Client: Which surface of the target does this antibody Fv cover?

The target, from the Enterobacteriaceae potassium binding protein Kbp: MGNIAGISSVDDQVKTTTPAAESQFYTVKSGDTLSAISKQVYGNANLYNKIFEANKPMLKSPEKIYPGQVLRIPEE

The starting heavy and light chains: VH: QVQLQESGAGLVKPSETLSLTCGVAGGGGGVVLDSWIRQPPGKGLEWIGEIDDDGDTHYNPSLKSRVTISVDTSKSQFSLKLSSVTAADTAVYYCARQEERGRRLVTFTYWGQGTLVTVSS VL: DIQMTQSPSILSASVGDRVTITCRASQSISKSLAWYQQKPGKAPTLVIYDASILQSGVPSRFSGTESGTEFTLTISSLQPDDFATYYCQQYYDLPFTFGQGTKLEIK

Co-folded model of the target and the binder:
Amino acid sequence: MGNIAGISSVDDQVKTTTPAAESQFYTVKSGDTLSAISKQVYGNANLYNKIFEANKPMLKSPEKIYPGQVLRIPEE
Amino acid sequence: QVQLQESGAGLVKPSETLSLTCGVAGGGGGVVLDSWIRQPPGKGLEWIGEIDDDGDTHYNPSLKSRVTISVDTSKSQFSLKLSSVTAADTAVYYCARQEERGRRLVTFTYWGQGTLVTVSS
Amino acid sequence: DIQMTQSPSILSASVGDRVTITCRASQSISKSLAWYQQKPGKAPTLVIYDASILQSGVPSRFSGTESGTEFTLTISSLQPDDFATYYCQQYYDLPFTFGQGTKLEIK
């Protein structure tokens, strides 16, 4: 199984688009940018600095994310 | 390299709907967001709202009940409708674009030239 | 909403002066702060983004710094082309909000 679409779907394997949840985690995929991740997890690409701040000092700048990194996704 | 151009009527009667279109030429891949921003004559800037290529919108709460922003990707255009206008809505209206640059989303890099909309009888 | 308080409202200066313009956010906004320059009858143009990063094509006499919730735009040696109105803008959270502007005038 796996999937979906949503993200948290379903529940445990998702990848969820559930907004406002408690801290969630996102594993960076090839080609991701922090703004694209922000769009996926919050519906809003402009909230990427919230993710950046929650993941310092692992992240050194918003543009420097790499596949395999696990990011904490704070509540809006 | 991205160019934006506002169009629409420059005079709108009170209680009617202000309607503007922004044409976009150029642009690249990556995350893109487009906004409407206004400036009353001699005053500061107010963000109205944004839309992305998927049609997802977010509006300034101060205007949300009167604002609709839509996108037509086939024409490379997005639009603003502001209903029930009053003299307080007289302003220069700008469209503006955010794009990713070097894997970083930059704030409003590209602006149209602006178009004055006057609300008057 | 995040309020941006800009000072001064009007700044008179001479060519060659070093000038500073300050913007304070009502809460933490990380580095999500931009500075724009606007000349009469024209759209704003981006000068600084992410608090301190110079936009491409902007002269190096412009710089931005931050401390906590206070952000500063500095022009190290004012040139005639720099007389304009300057706005700060936060983009940490919606709605995006602007400072009220600083008009930089010839003394």
């Amino acid at each position: 199984m796996g999937n979906i679409a949503g993200i948290s779907s379903v529940d445990d394997q998702v990848k969820t688009t559930t907004p406002a949840a408690e801290s969630q985690f996102y594993t960076v995929k090839s080609g991701d940018t922090l703004s694209a991740i922000s769009k996926q997890v919050y519906g809003n690409a402009n909230l990427y600095n919230k993710i950046f701040e929650a993941n310092k000092p692992m992240l050194k700048s918003p543009e420097k994310i790499y596949p395999g990194q696990v990011l904490r996704i704070p509540e809006e | 390299q991205v160019q934006l151009q506002e169009s629409g009527a420059g005079l709108v009667k009170p209680s009617e709907t202000l309607s503007l279109t922004c044409g976009v030429a150029g642009g690249g891949g990556g995350v893109v967001l487009d906004s409407w921003i206004r400036q009353p004559p001699g005053k500061g800037l107010e963000w109205i709202g944004e839309i992305d290529d998927d049609g997802d919108t977010h509006y300034n709460p101060s205007l949300k009940s009167r604002v609709t922003i839509s996108v037509d990707t086939s024409k490379s255009q997005f639009s603003l409708k502001l209903s029930s206008v009053t003299a307080a809505d007289t302003a220069v209206y700008y469209c503006a674009r955010q794009e990713e640059r070097g894997r970083r989303l930059v704030t409003f890099t590209y602006w149209g030239q602006g178009t004055l909309v006057t609300v008057s009888s | 909403d995040i309020q941006m308080t800009q000072s001064p409202s009007i700044l008179s200066a001479s060519v060659g002066d070093r000038v500073t313009i300050t913007c304070r956010a009502s809460q933490s906004i990380s580095k999500s702060l931009a500075w724009y320059q606007q000349k009469p009858g024209k759209a704003p143009t981006l000068v600084i983004y992410d608090a301190s990063i110079l936009q491409s094509g902007v002269p190096s006499r412009f710089s931005g710094t931050e401390s906590g919730t206070e952000f500063t735009l500095t022009i190290s040696s004012l040139q005639p082309d720099d007389f304009a109105t300057y706005y700060c803008q936060q983009y940490y959270d919606l709605p995006f909000t602007f400072g009220q502007g600083t008009k930089l005038e010839i003394k």

Consultant: It covers a largely polar surface formed by two short helices and their neighbouring loops. One target helix carries Ser35, Ala36 and Lys39, and the other Tyr48, Asn49, Lys50 and Glu53. Gly43 to Leu47 link them, while Thr33, Pro62 and Glu63 lie in flanking loops. Numbering is sequential along each chain. All structures and outcomes here are computed, not measured.

Client: Heavy Glu100 in CDR-H3 hydrogen-bonds to target Thr33 and Ser35 and rests against Thr33. Would the antibody bind better or worse after heavy Glu100→Thr?

Consultant: Far worse, according to the prediction, so the starting design remains the parent sequence. The candidate has no reliable bound structure from which to read contacts. Threonine is shorter and uncharged, and probably cannot replace glutamate as a partner for those hydroxyl groups.

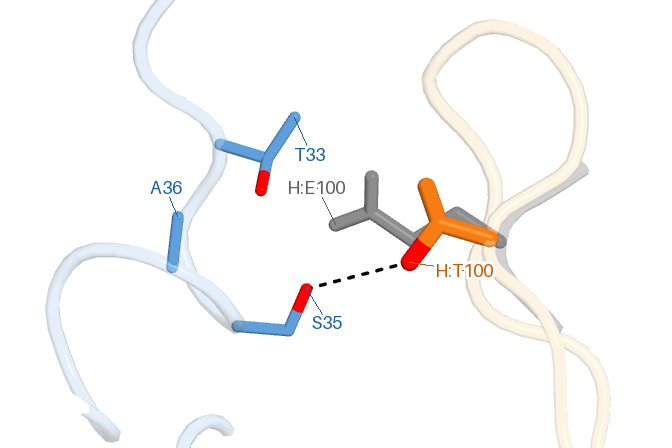
Heavy Glu100→Thr, with the old side chain in gray, the new one in orange, and target Thr33, Ser35 and Ala36 in blue. Here and below, any dashes link polar atoms that lie close in one sampled model; the description keeps to bonds found in a majority of the models.

Client: Heavy His58 in CDR-H2 hydrogen-bonds to the backbone of target Gly43 and lies against Asn44. What would you expect from heavy His58→Ala?

Consultant: Expect much stronger binding, probably. This candidate becomes the parent sequence. Alanine only grazes target Asn44, but heavy Glu50 gains a hydrogen bond to that residue. Light Ser30 loses its bond and packing with target Glu53, and light Tyr92 its packing with target Lys50. Removing the ring may let the target loop settle closer to heavy Glu50, outweighing those losses.

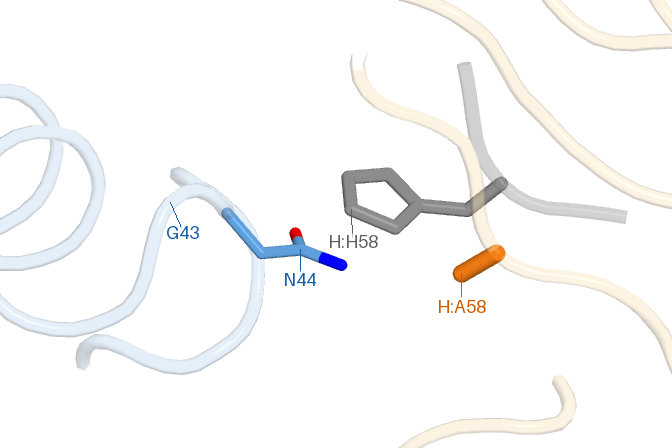
Heavy His58→Ala beside target Gly43 and Asn44.

Client: Heavy Val31 in CDR-H1 now sits against target Ala36. Does heavy Val31→Ile tend to improve or spoil binding?

Consultant: It seems to do neither in the model, and the parent sequence stays. Isoleucine reaches target Ser35 as well as Ala36, while heavy Glu100 loses its packing against target Thr33. One extra methyl group apparently offers little here.

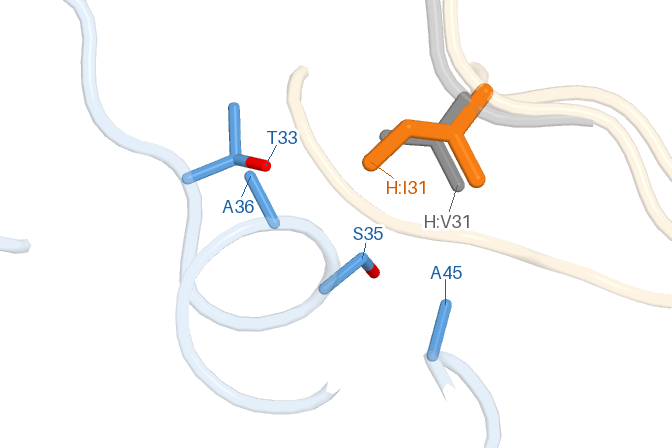
Heavy Val31→Ile with target Thr33, Ser35, Ala36 and Ala45.

Client: Heavy Leu33 in CDR-H1 contacts target Ala45, while light Ile53 in CDR-L2 has no lasting target contact. Is a candidate with heavy Leu33→Phe and light Ile53→Ser a stronger binder than the parent sequence, or a weaker one?

Consultant: A far weaker one, by prediction, so neither substitution is kept. No dependable binding arrangement emerges. Phenylalanine may crowd the target loop at Ala45, but its effect cannot be separated from that of the light-chain change.

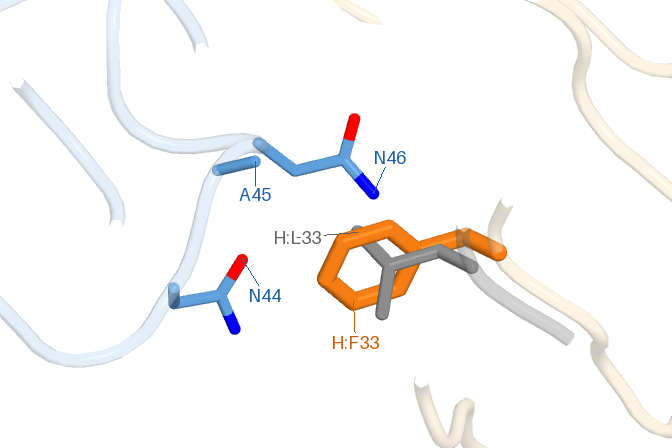
Heavy Leu33→Phe near target Asn44, Ala45 and Asn46.

Client: In CDR-H3, heavy Gly102 just brushes target Glu63, while heavy Arg104 forms a salt bridge with it and leans on target Tyr48 and Pro62. How would you characterise the impact of heavy Gly102→Arg plus Arg104→His on the bound state?

Consultant: The modelled bound state is stabilised, and both substitutions enter the parent sequence. Heavy Arg102 takes over the salt bridge, His104 retains the packing, and Arg103 now also touches target Glu63. Target Lys39 loses its packing with heavy Asp54 and its bridge to heavy Asp56. Dividing charge pairing and ring packing between separate residues may suit this patch, though neither substitution can be credited alone.

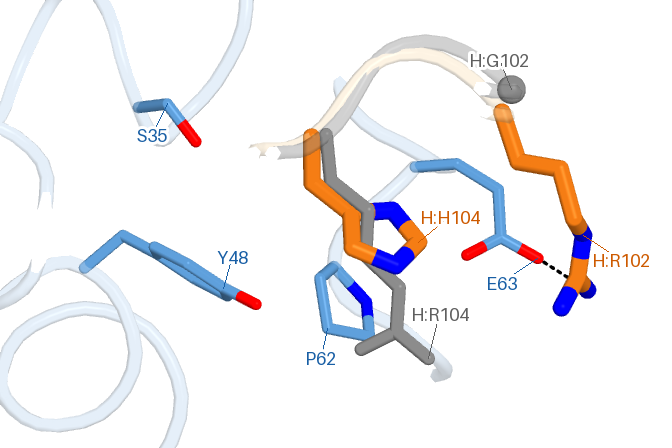
Heavy Gly102→Arg and Arg104→His with target Ser35, Tyr48, Pro62 and Glu63.

Client: Heavy Thr107 in CDR-H3 makes no persistent target contact. Describe the binding consequence of heavy Thr107→Gly.

Consultant: Improvement, as predicted, and it joins the parent sequence. Glycine makes no persistent contact either. Heavy Arg103 gains packing against target Thr33, and heavy Leu105 trades packing against target Asn46 and Tyr48 for Ser35. The effect is presumably indirect, with glycine's backbone freedom letting the loop seat differently.

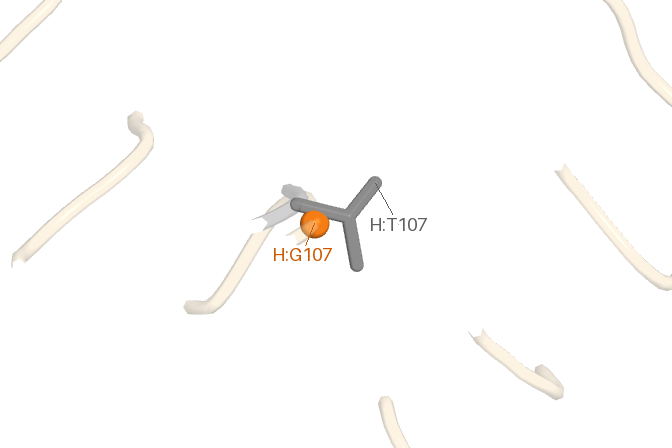
Heavy Thr107→Gly, with no target residue close enough to be drawn.

Client: Heavy Glu100 now touches and hydrogen-bonds to target Thr33. Would binding be better or worse after heavy Glu100→Gln?

Consultant: Worse, the prediction suggests, so glutamate stays. Glutamine keeps both interactions, so the contacts do not explain the decline. Taken with the threonine candidate, it suggests that the negative charge matters along with reach.

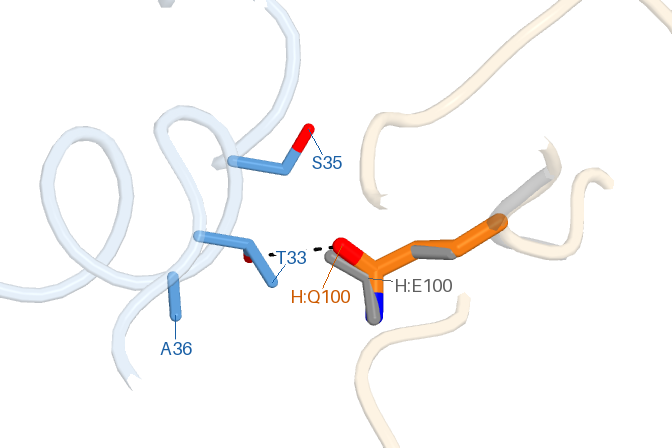
Heavy Glu100→Gln beside target Thr33, Ser35 and Ala36.

Client: Light Phe96 in CDR-L3 lies against target Asn46. What would you expect from light Phe96→Asn?

Consultant: Expect weaker binding, likely, leaving the parent sequence unchanged. Asparagine scarcely reaches target Asn46, although heavy Val31 gains contact with target Ser35. The aromatic ring probably gives Asn46 a broad surface to rest on, which a small polar side chain cannot supply.

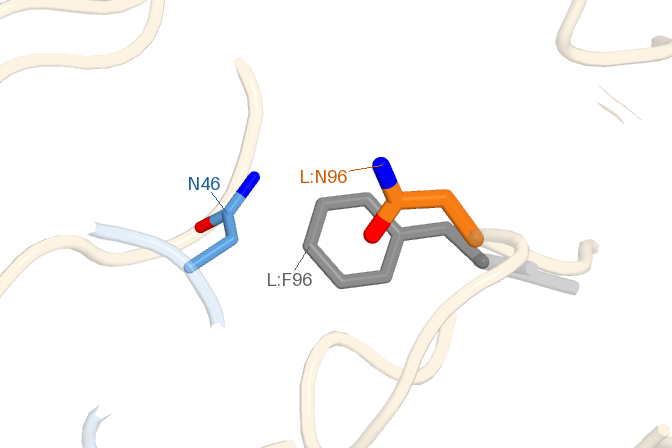
Light Phe96→Asn next to target Asn46.

Client: Light Ser30 in CDR-L1 only skims target Phe52 and Glu53. Does light Ser30→Phe tend to help or harm binding?

Consultant: It seems to do neither to predicted binding, and is not kept. The ring settles against target Phe52, Ser61 and Pro62. The added contact may simply be too exposed to contribute much.

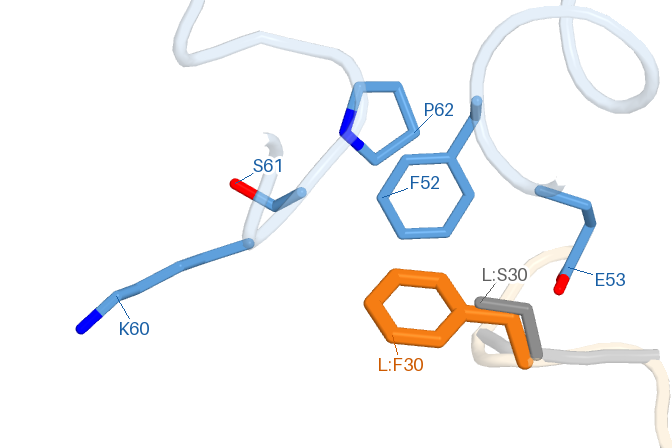
Light Ser30→Phe with target Phe52, Glu53, Ser61 and Pro62.

Client: Heavy Val31 touches target Ala36. Light Tyr92 in CDR-L3 lies against target Asn49 and Glu53, hydrogen-bonding to the latter. Does heavy Val31→Ile with light Tyr92→His make a stronger binder or a weaker one?

Consultant: Neither; it is computed to bind about equally, and the parent sequence stands. Histidine preserves tyrosine's contacts, and isoleucine adds target Ser35. At target Lys39, heavy Asp56 replaces Asp53 in a salt bridge and Asp54 gains packing. Heavy Leu105 regains target Asn46, while light Asp93 loses its bridge to target Lys50. These shifts may roughly cancel.

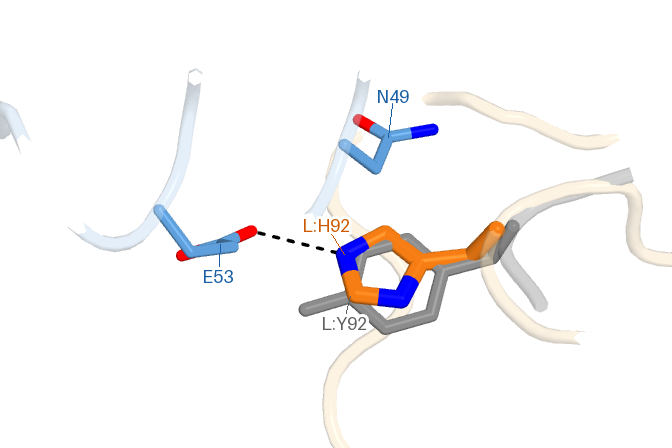
Light Tyr92→His beside target Asn49 and Glu53.

Client: Back at light Ser30, with its glancing contact to target Phe52 and Glu53, how does light Ser30→Trp affect the bound state?

Consultant: Its predicted stability is essentially unaltered, so serine stays. Tryptophan covers target Phe52, Ser61 and Pro62, as phenylalanine does. This patch appears to accommodate large rings without rewarding them.

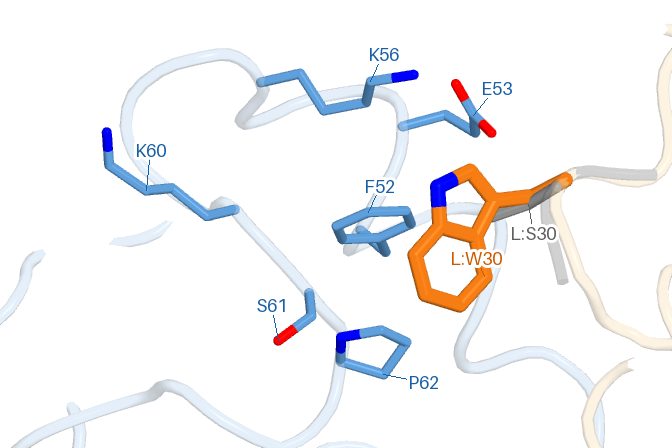
Light Ser30→Trp near target Phe52, Glu53, Ser61 and Pro62.

Client: Heavy Asp53 in CDR-H2 forms a salt bridge with target Lys39. What is the binding consequence of heavy Asp53→Gly?

Consultant: None to speak of is predicted, and the parent sequence is retained. Glycine loses the contact, but heavy Asp56 bridges to target Lys39 and heavy Asp54 presses against it. This aspartate-rich loop seems able to supply a replacement partner.

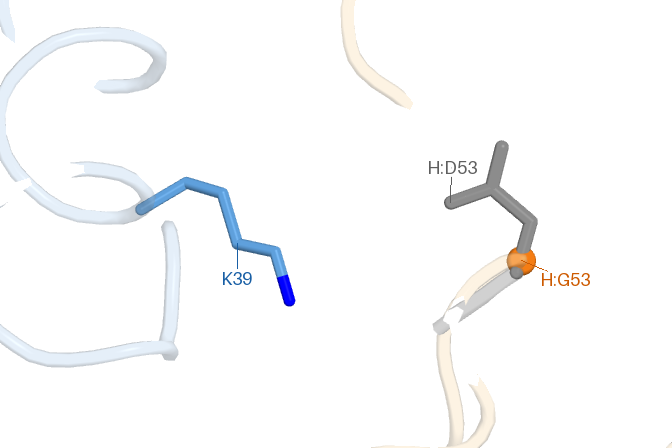
Heavy Asp53→Gly next to target Lys39.

Client: Heavy Val31 still rests on target Ala36. Would the current parent sequence bind better or worse with heavy Val31→Ile alone?

Consultant: Neither; modelled binding is similar, so valine stays. Isoleucine contacts just target Ala36. Heavy Asp56 again replaces Asp53 at target Lys39, with added packing from heavy Asp54. Either branched side chain seems adequate.

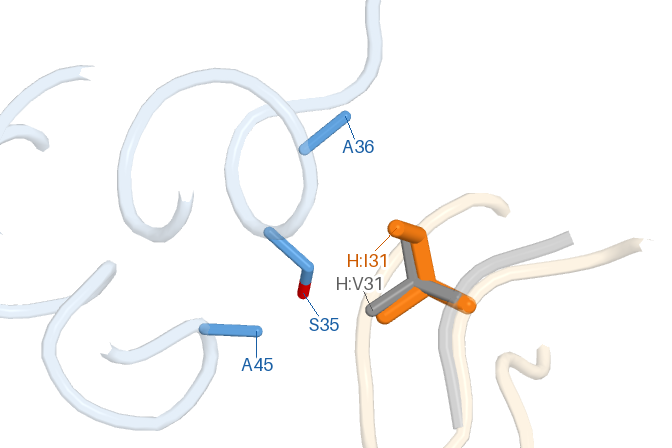
Heavy Val31→Ile with target Ser35, Ala36 and Ala45.

Client: Heavy Leu105 in CDR-H3 nestles against target Ser35 and Ala45, and its backbone hydrogen-bonds to target Ser35 and Tyr48. What would you expect from heavy Leu105→Tyr?

Consultant: Expect weaker binding, most likely, so leucine is kept. Tyrosine holds the same contacts, and heavy Asp56 gains a bridge to target Lys39. However, heavy Val31 loses its packing with target Ala36, as does heavy Leu33 with target Ala45 and Asn46. The larger ring may wedge CDR-H1 away from the surface.

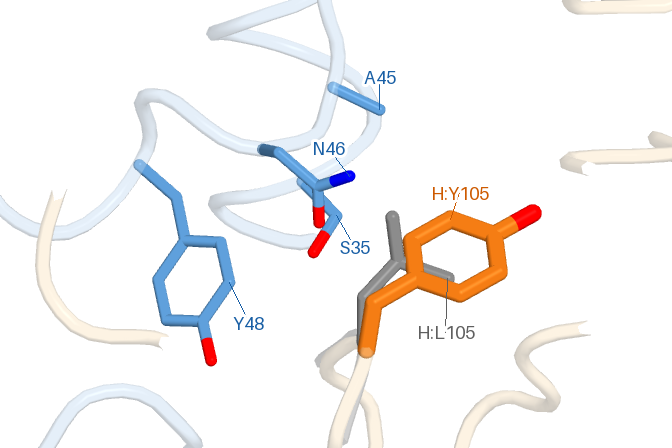
Heavy Leu105→Tyr among target Ser35, Ala45, Asn46 and Tyr48.

Client: Heavy His104 lies against target Tyr48 and Pro62, while light Tyr91 in CDR-L3 lightly touches target Tyr48 and Asn49. Does heavy His104→Tyr with light Tyr91→Pro tend to improve or spoil binding?

Consultant: It is predicted to spoil it badly, and neither substitution is kept. Heavy Tyr104 retains the packing and adds target Glu63. Light Pro91 only grazes target Asn49, and light Ser32 loses its hydrogen bond to that residue. Proline may distort CDR-L3, but neither change is isolated here.

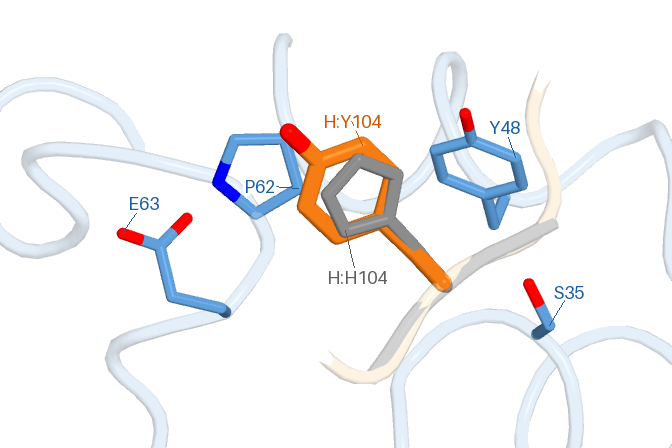
Heavy His104→Tyr with target Ser35, Tyr48, Pro62 and Glu63.

Client: Which candidate is best overall?

Consultant: The one carrying heavy His58→Ala, Gly102→Arg, Arg104→His and Thr107→Gly. It is predicted to bind far better than the start, and its interface is modelled with confidence.

Its sequences: VH: QVQLQESGAGLVKPSETLSLTCGVAGGGGGVVLDSWIRQPPGKGLEWIGEIDDDGDTAYNPSLKSRVTISVDTSKSQFSLKLSSVTAADTAVYYCARQEERRRHLVGFTYWGQGTLVTVSS VL: DIQMTQSPSILSASVGDRVTITCRASQSISKSLAWYQQKPGKAPTLVIYDASILQSGVPSRFSGTESGTEFTLTISSLQPDDFATYYCQQYYDLPFTFGQGTKLEIK

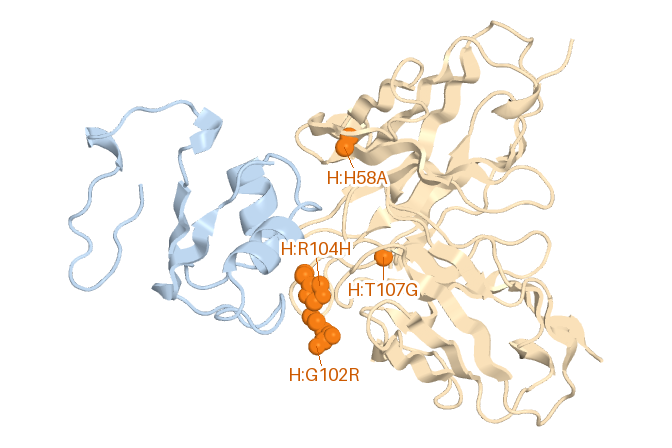
The whole final complex, with the target pale blue, the binder pale orange and side chains that differ from the start as orange spheres.

Client: What does this target want from a binder?

Consultant: The predictions favor complementary charges around a closely fitted centre. Heavy Asp52, Asp53 and Asp54 meet target Lys39, though Asp53 appears dispensable. Heavy Arg102 pairs with target Glu63, in combination with heavy His104 against target Tyr48 and Pro62. At target Thr33, heavy Glu100 is preferred over glutamine and especially threonine.

At the centre, target Asn46 hydrogen-bonds to heavy Glu50 and Gln98 and is flanked by hydrophobic heavy Leu33 and light Phe96. Heavy Leu105 adds packing and backbone bonds nearby, while light Ser32 and Tyr92 engage target Asn49. Small residues are favored at heavy positions 58 and 107.

The predictions argue against tyrosine at heavy 105 and a small polar residue at light 96. They also disfavor heavy Phe33 with light Ser53, and heavy Tyr104 with light Pro91, each judged only as a pair. Extra bulk at heavy 31 or light 30 is tolerated, but brings no predicted gain in binding.